The target is a galectin from the fish Cyprinodon variegatus, possibly a single domain of it: GGTRRLNLVCLKHFLSNVPFPPRFYVNLRHLHGIALHYNPRLCENTVVRNSLLDGQWGTEERGGAMPFQKGQPFTLTIICKECSFRILVNEMFAHCFTHRFFPLHNINILEIDGDIQLTSVSF

The starting binder is a nanobody (VHH) of 116 residues: QVQLQESGGGLVQAGGSLRLSCVASGRTDSLNNYVWFRQAPGKERKFVAAIVGGRPNYAESVKGRFTISRDNAKNTVHLQMNSLKPEDTAVYYCHSLHSNSDDEYWGKGTQVTVSS

Predicted complex (target, then binder):
């Protein structure tokens, strides 16, 4: 496999009167599981990264940058490299997530949900 | 900052076994991921097996024949290769990275040759 790029641009965030801080996720998945679950949680001031393989969540990765701010637009770029996903927020390095699922070409489903307004997705 | 060194390759007859090792040195305290890749002459480098947070994953072509394991006390990852086939002939590379930085590490590779 080659390198693949996913660009997400969000121009609007949550209702300010929501009682809990916002969260959202981006899943890169195959038919039977999630190769990358990328889950910013503003309440916890962390981005949770994990996988769901063979019906089981793997080891959570939580360290590193928290580049998301309530009410601020962002771009999220996920680059599928040979050994890892390289993740950029606003064109700056945020995280690297070692692949747990192969083959990479079967990672062909994108799911996005949560407290964001999505303006564009490009490949 | 991190160096990976593979060993254990060699010549073996089809149906035989080999055990590869990858030893990590340097700033290894936050490495929690190791991947084996292989590259046959004239072909693209391909995934073989990974161990991340103690969980192994395998390419379909090696499931049931290869086993990846980690010895944290020795900063070493092993690839036990059983029931070897001529198609397994390749240079085998060890890879790791620090997940919170933009740094990746590759070994120099070890040759595995499976004769029919």

Residues are numbered sequentially along each chain, without an antibody numbering scheme. All structures and binding effects here are computed by a model rather than measured.

The site spans target strands carrying Arg49, Arg86, Phe93, Cys96 and Thr98, together with neighboring loops. In the binder's CDR3, Ser99 pairs backbone to backbone with target Cys96, Leu97 packs against that cysteine, and Asn100 hydrogen-bonds to target Arg49. Binder Asp102 and Glu104 form salt bridges with target Arg86 and Lys81. From CDR1, Asn33 meets target Thr98, while CDR2 reaches target Trp57, Thr98 and Arg100. The framework covers target Glu82, Cys83 and Phe102.

Each variant is compared with the baseline, the best design up to that point. Substitutions are always in the binder.

## Variant 1: position 101

Changing Ser101 to Asp in CDR3 leaves predicted binding essentially unchanged. Both side chains only graze target Phe93 and Cys96, so the added charge seems to find neither a partner nor a conflict. The baseline keeps serine.

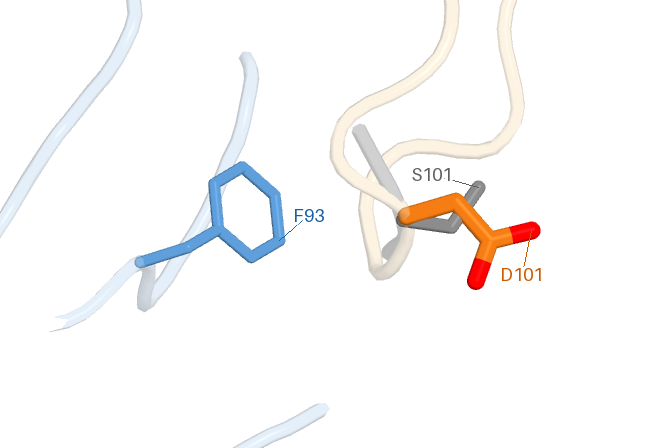
Ser101 to Asp near target Phe93, with the old side chain gray, the new one orange and the target blue. These views use one predicted model apiece and draw its polar contacts as dashes; some don't hold up in repeat predictions, and the text doesn't count them.

## Variant 2: position 55

Arg55 to Tyr, in CDR2, is predicted to weaken binding. Arginine hydrogen-bonds to the backbone of target Trp57, whereas tyrosine rests against target Thr59. Binder Asn100 also loses its packing on target Gly64. Ring packing appears to be a poor exchange for the polar contact, and arginine stays.

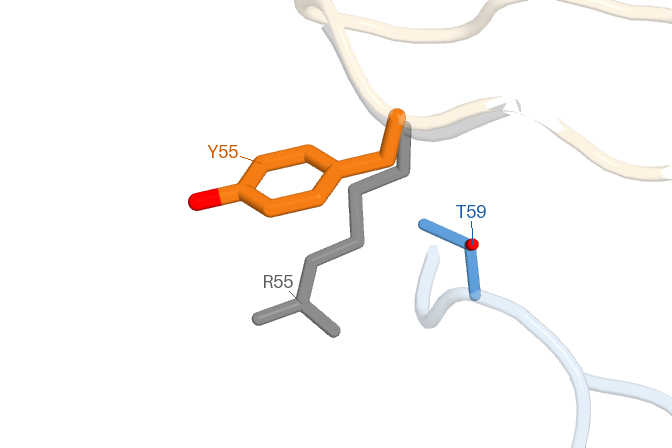
Arg55 to Tyr beside target Thr59, with the old binder laid onto the new pose.

## Variant 3: positions 33, 55 and 101

With Asn33 to Arg, Arg55 to Lys and Ser101 to Glu, the binder is predicted to bind much more weakly. The model cannot place it reliably, so its new contacts are unknown. Replacing Asn33, which both packs and hydrogen-bonds at target Thr98, is a plausible cause, but the three effects cannot be separated. None is kept.

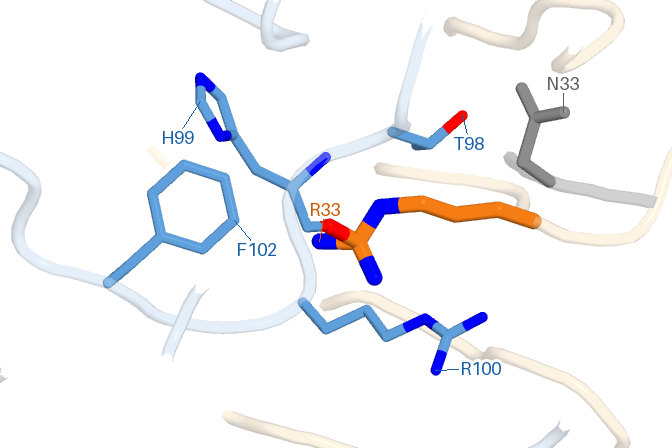
Asn33 to Arg, with target Thr98, His99, Arg100 and Phe102.

## Variant 4: position 50

Ala50 to Thr, in CDR2, is predicted to strengthen binding. Alanine just brushes target His99, and threonine extends that light contact to target Thr98 and Arg100. Its extra methyl and hydroxyl may fill a little space beside this loop, though such faint contacts do not fully explain the gain. Thr50 enters the baseline.

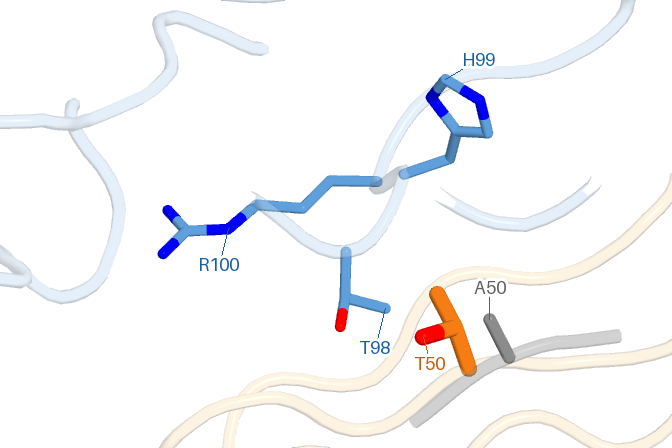
Ala50 to Thr beside target Thr98, His99 and Arg100.

## Variant 5: position 53

When CDR2's Gly53 is changed to Asn, predicted binding is reduced. Glycine hardly reaches target Thr59, while asparagine packs against it, so more contact does not guarantee a better design. Glycine allows backbone angles that other residues resist, and the loop may depend on that freedom. It remains in the baseline.

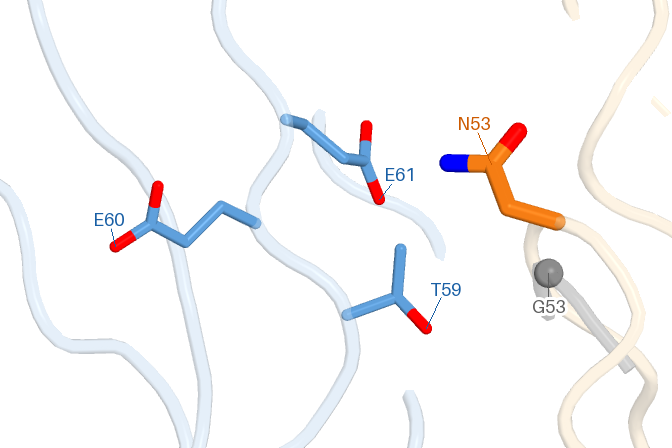
Gly53 to Asn near target Thr59, Glu60 and Glu61.

## Variant 6: positions 52, 55 and 97

The combination of Val52 to Ala, Arg55 to Gln and Leu97 to Glu is predicted to bind more weakly. Ala52 packs on target Thr98 where valine met target Arg100, and Gln55 finds no stable partner. Glu97 keeps contact with target Cys96 and hydrogen-bonds to target Ser84, but gives up leucine's packing on Thr98. The backbone bond between binder Ser99 and target Cys96 also disappears. Any of these losses could contribute, and the set is dropped.

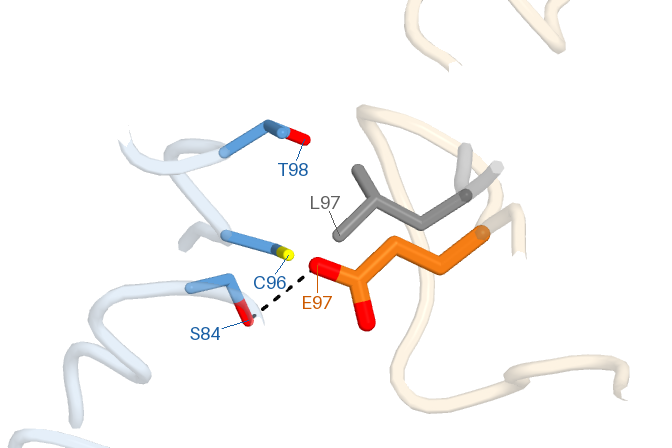
Leu97 to Glu among target Ser84, Cys96 and Thr98.

## Variant 7: positions 35, 52 and 102

Together, Val35 to Leu, Val52 to Pro and Asp102 to Tyr make no clear difference to predicted binding. Leu35 in CDR1 packs on target Cys83 and Thr98, where valine only skimmed Thr98, and Pro52 preserves the contact with target Arg100. Tyr102 trades the salt bridge to target Arg86 for a hydrogen bond to target Arg49 and packing across target Phe93, His95 and Cys96.

The binder shifts, gaining contacts with target Glu61 and Gln56 but losing Ser99's backbone bond and Asn100's packing on target Gly63 and Gly64. Gains and losses seem to cancel, and the baseline stands.

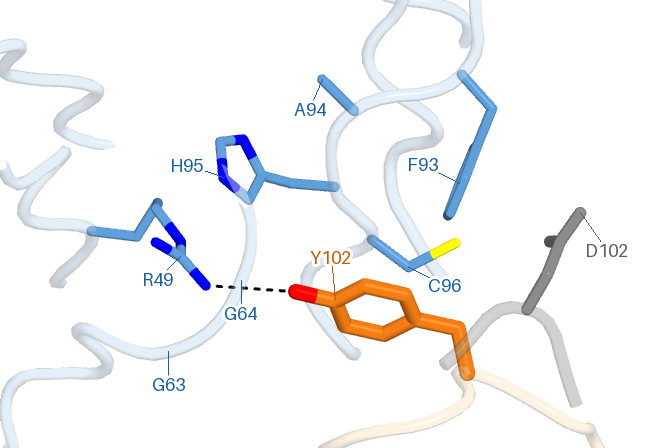
Asp102 to Tyr near target Arg49, Phe93, His95 and Cys96, with the old binder laid onto the new pose.

## Variant 8: positions 97, 101 and 102

Leu97 to Glu, Ser101 to Tyr and Asp102 to Pro, all in CDR3, are predicted to weaken binding greatly. Glu97 again exchanges packing on target Thr98 for a hydrogen bond to target Ser84, and Tyr101 scarcely meets target Phe93. Pro102 stays on Phe93 and replaces the salt bridge with a hydrogen bond from its backbone to target Arg86. In CDR2, Val52 and Arg55 lose their contacts. The loss cannot be assigned to one substitution, and none is carried forward.

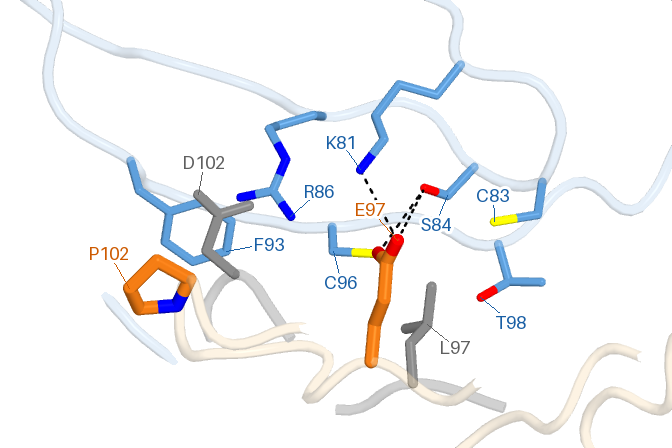
Leu97 to Glu and Asp102 to Pro, with target Ser84, Arg86, Phe93, Cys96 and Thr98.

## Variant 9: position 33

On its own, Asn33 to Phe sharply reduces predicted binding. No dependable placement of the binder emerges. Phenylalanine cannot reproduce asparagine's hydrogen bond to target Thr98 and needs more room, which suggests that this spot suits a compact polar side chain. Asn33 is retained.

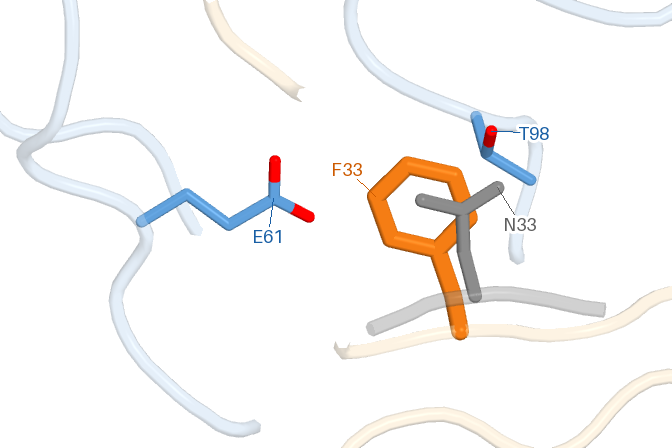
Asn33 to Phe near target Glu61 and Thr98.

## Variant 10: position 101

With Ser101 to Gly, the binder is predicted to bind far more weakly. The slight contact with target Phe93 and Cys96 is the same as before, but binder Asn100 stops packing on target Gly63, and binder Asp102 on target Arg86. Since aspartate is tolerated here, the likely problem is that glycine loosens the loop holding these neighbors in place. Serine stays.

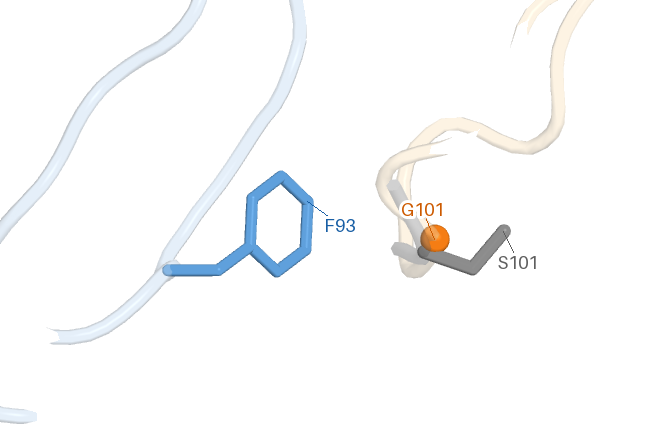
Ser101 to Gly near target Phe93.

## Variant 11: positions 33, 52 and 57

Predicted binding is greatly reduced by Asn33 to Tyr, Val52 to Thr and Asn57 to His. The binder's position becomes uncertain. The original residues contact target Thr98 and Arg100, with Asn57 bonding to the latter's backbone. An aromatic ring at 33 recalls variant 9, although the other substitutions may contribute. The baseline is unaltered.

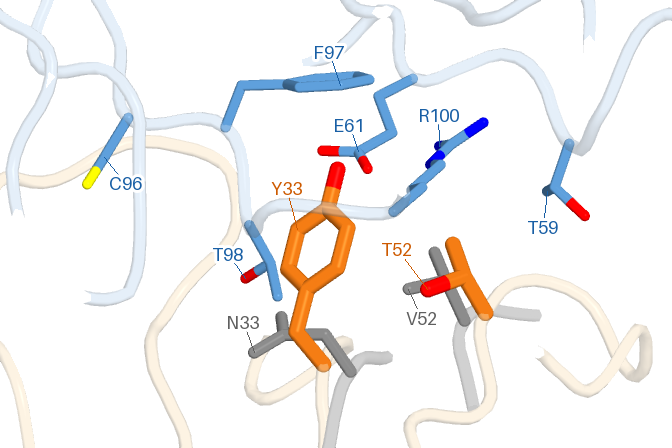
Asn33 to Tyr and Val52 to Thr near target Thr98 and Arg100, with the variant laid onto the earlier design's pose.

## Variant 12: position 53

Gly53 to Ser is predicted to weaken binding substantially. Like asparagine, serine packs on target Thr59, which glycine only brushes. That even a small side chain is costly supports a backbone explanation, though the contacts do not show why serine fares worse than asparagine. Glycine is kept.

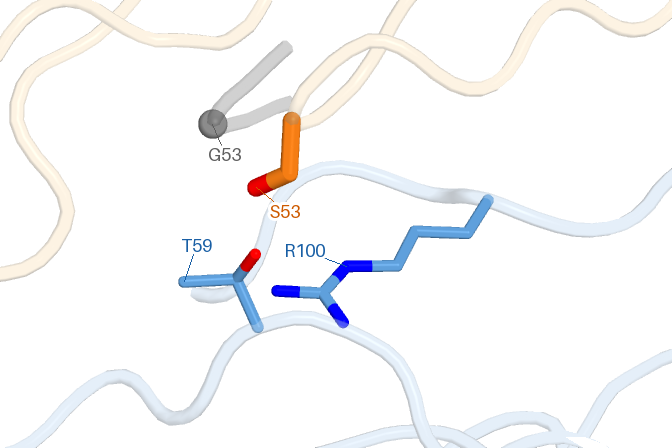
Gly53 to Ser near target Thr59 and Arg100.

## Variant 13: positions 50, 99 and 102

A variant carrying Thr50 to Arg, Ser99 to Tyr and Asp102 to Glu is predicted to bind much more weakly. It has no trustworthy bound arrangement. All three side chains grow: at 50 beside target His99, at 99 where the backbone pairs with target Cys96, and at 102 beside target Arg86. Crowding is plausible but cannot be localized, and all three are discarded.

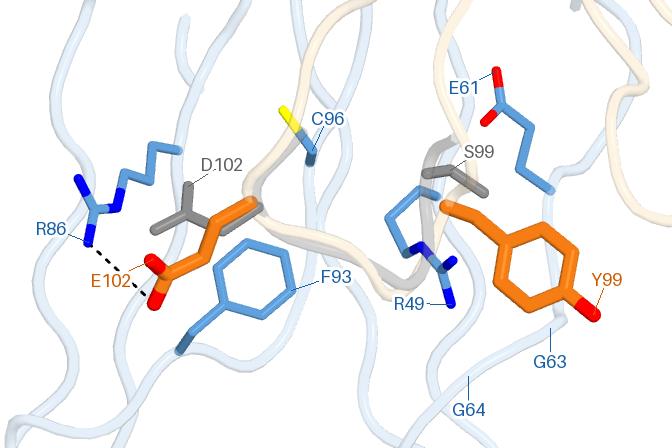
Ser99 to Tyr and Asp102 to Glu, with target Glu61, Arg86, Phe93 and Cys96.

## Variant 14: position 100

Changing Asn100 to Arg in CDR3 greatly reduces predicted binding. In the baseline, asparagine lies against target Gly63 and Gly64 and hydrogen-bonds to the Gly64 backbone. With arginine, the model cannot settle on a complex. A long, positive side chain may fit poorly against this loop and be repelled by nearby target Arg49. Asparagine remains.

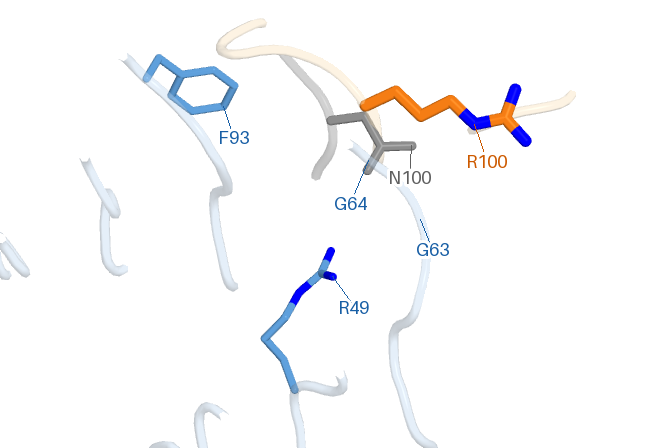
Asn100 to Arg near target Arg49, Gly63, Gly64 and Phe93.

## Variant 15: position 97

Leu97 to Gln is predicted to weaken binding. Like glutamate, glutamine keeps target Cys96 and bonds to target Ser84 while losing target Thr98. Binder Arg55 and Ser99 also lose their hydrogen bonds, and binder Asn100 leaves target Gly63. Because glutamine is neutral, charge is not needed for a loss here, and the patch probably prefers hydrophobic packing. Leucine stays.

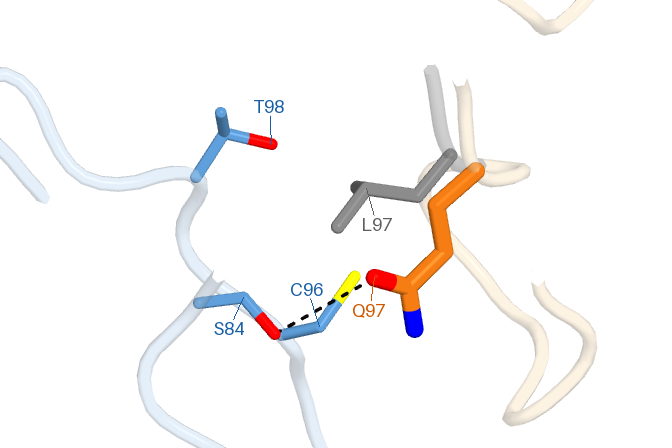
Leu97 to Gln among target Ser84, Cys96 and Thr98.

## Variant 16: positions 55, 95 and 102

With Arg55 to Gln, His95 to Gly and Asp102 to Pro, the binder is predicted to bind much more tightly. In place of arginine's bond to target Trp57, Gln55 packs on target Gly58 and hydrogen-bonds to target Thr59, including its backbone, and to target Arg100. Gly95 in CDR3 gives up histidine's packing on target Cys83, which binder Leu97 now reaches. Pro102 remains on target Phe93 and bonds through its backbone to target Arg86, replacing the salt bridge.

Elsewhere, binder Asn57 gains packing on target Arg100, and binder Ser99 a hydrogen bond to target Glu61. Binder Asn100 loses target Gly63, and binder Glu104 its salt bridge to target Lys81.

Removing histidine may let the binder settle differently while proline stiffens CDR3, but no substitution is isolated. Gln55 and Pro102 each appear in an earlier variant with reduced predicted binding, so context probably matters. All three join the baseline.

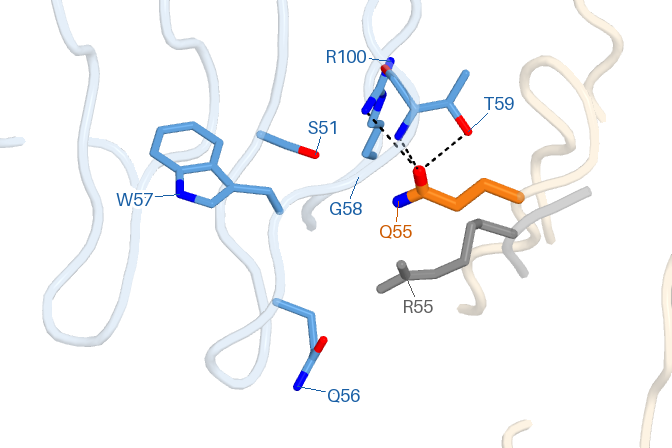
Arg55 to Gln beside target Trp57, Gly58, Thr59 and Arg100.

## Variant 17: positions 50, 98 and 101

Thr50 to Glu, His98 to Phe and Ser101 to Met together leave predicted binding much reduced. No reliable complex results. In this baseline, Thr50 hydrogen-bonds to the backbone of target His99, while binder His98 and Ser101 make only glancing contact around target Cys96. Glutamate may be too long to preserve that bond, but the CDR3 substitutions could also be responsible. None is adopted.

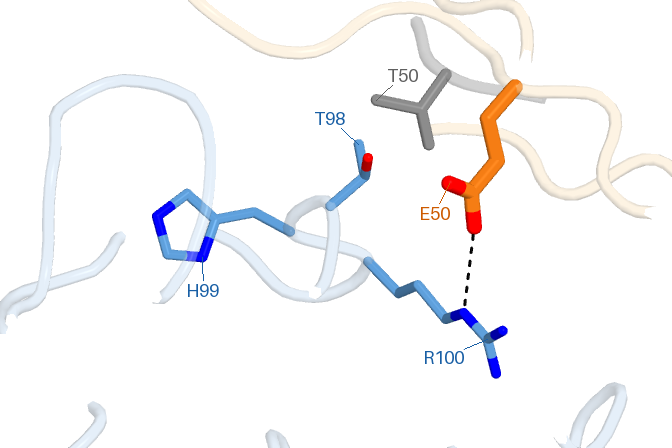
Thr50 to Glu beside target Thr98, His99 and Arg100.

## The resulting design

The best design overall is variant 16, which carries Ala50 to Thr, Arg55 to Gln, His95 to Gly and Asp102 to Pro. It is predicted to bind far more tightly than the starting nanobody, with a confidently modelled interface.

Its sequence is: QVQLQESGGGLVQAGGSLRLSCVASGRTDSLNNYVWFRQAPGKERKFVATIVGGQPNYAESVKGRFTISRDNAKNTVHLQMNSLKPEDTAVYYCGSLHSNSPDEYWGKGTQVTVSS

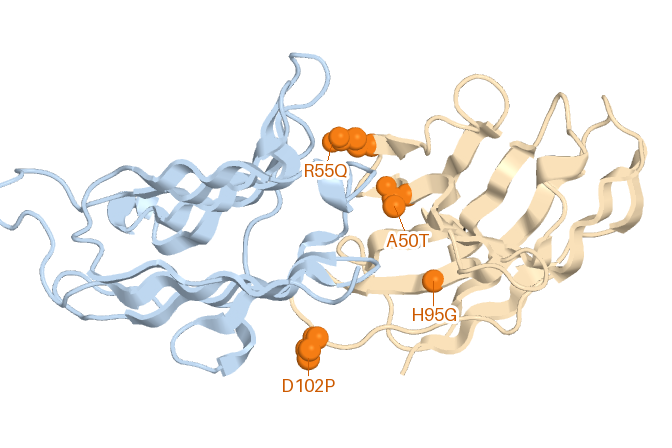
The final complex, with the target pale blue, the binder pale orange and side chains that differ from the start as orange spheres.

## What this target wants

Along the target's Cys96 to Thr98 strand, the predictions favor a compact polar Asn33 on Thr98, a hydrophobic Leu97 across Cys83 and Cys96, and Ser99 paired with the Cys96 backbone. Binder Asn100 provides a short, neutral partner for target Arg49 and Gly64. Framework Phe37, Arg45, Phe47 and Trp106 cover target Glu82, Cys83 and Phe102, although no variant tests them.

Around target Thr59, His99 and Arg100, the favored binder residues are modest in size and uncharged: Thr50, Val52, Gln55 and Asn57. Thr50 is the only individually demonstrated gain in predicted binding. Gln55, Gly95 and Pro102 are favored as a set, and with them the salt bridges to target Lys81 and Arg86 appear dispensable.

The predictions argue against bulky residues at binder position 33, tyrosine at 55, polar replacements for Leu97 and arginine at 100. They also favor keeping glycine at 53 and avoiding it at 101, two positions that hardly contact the target but probably shape the loops that do.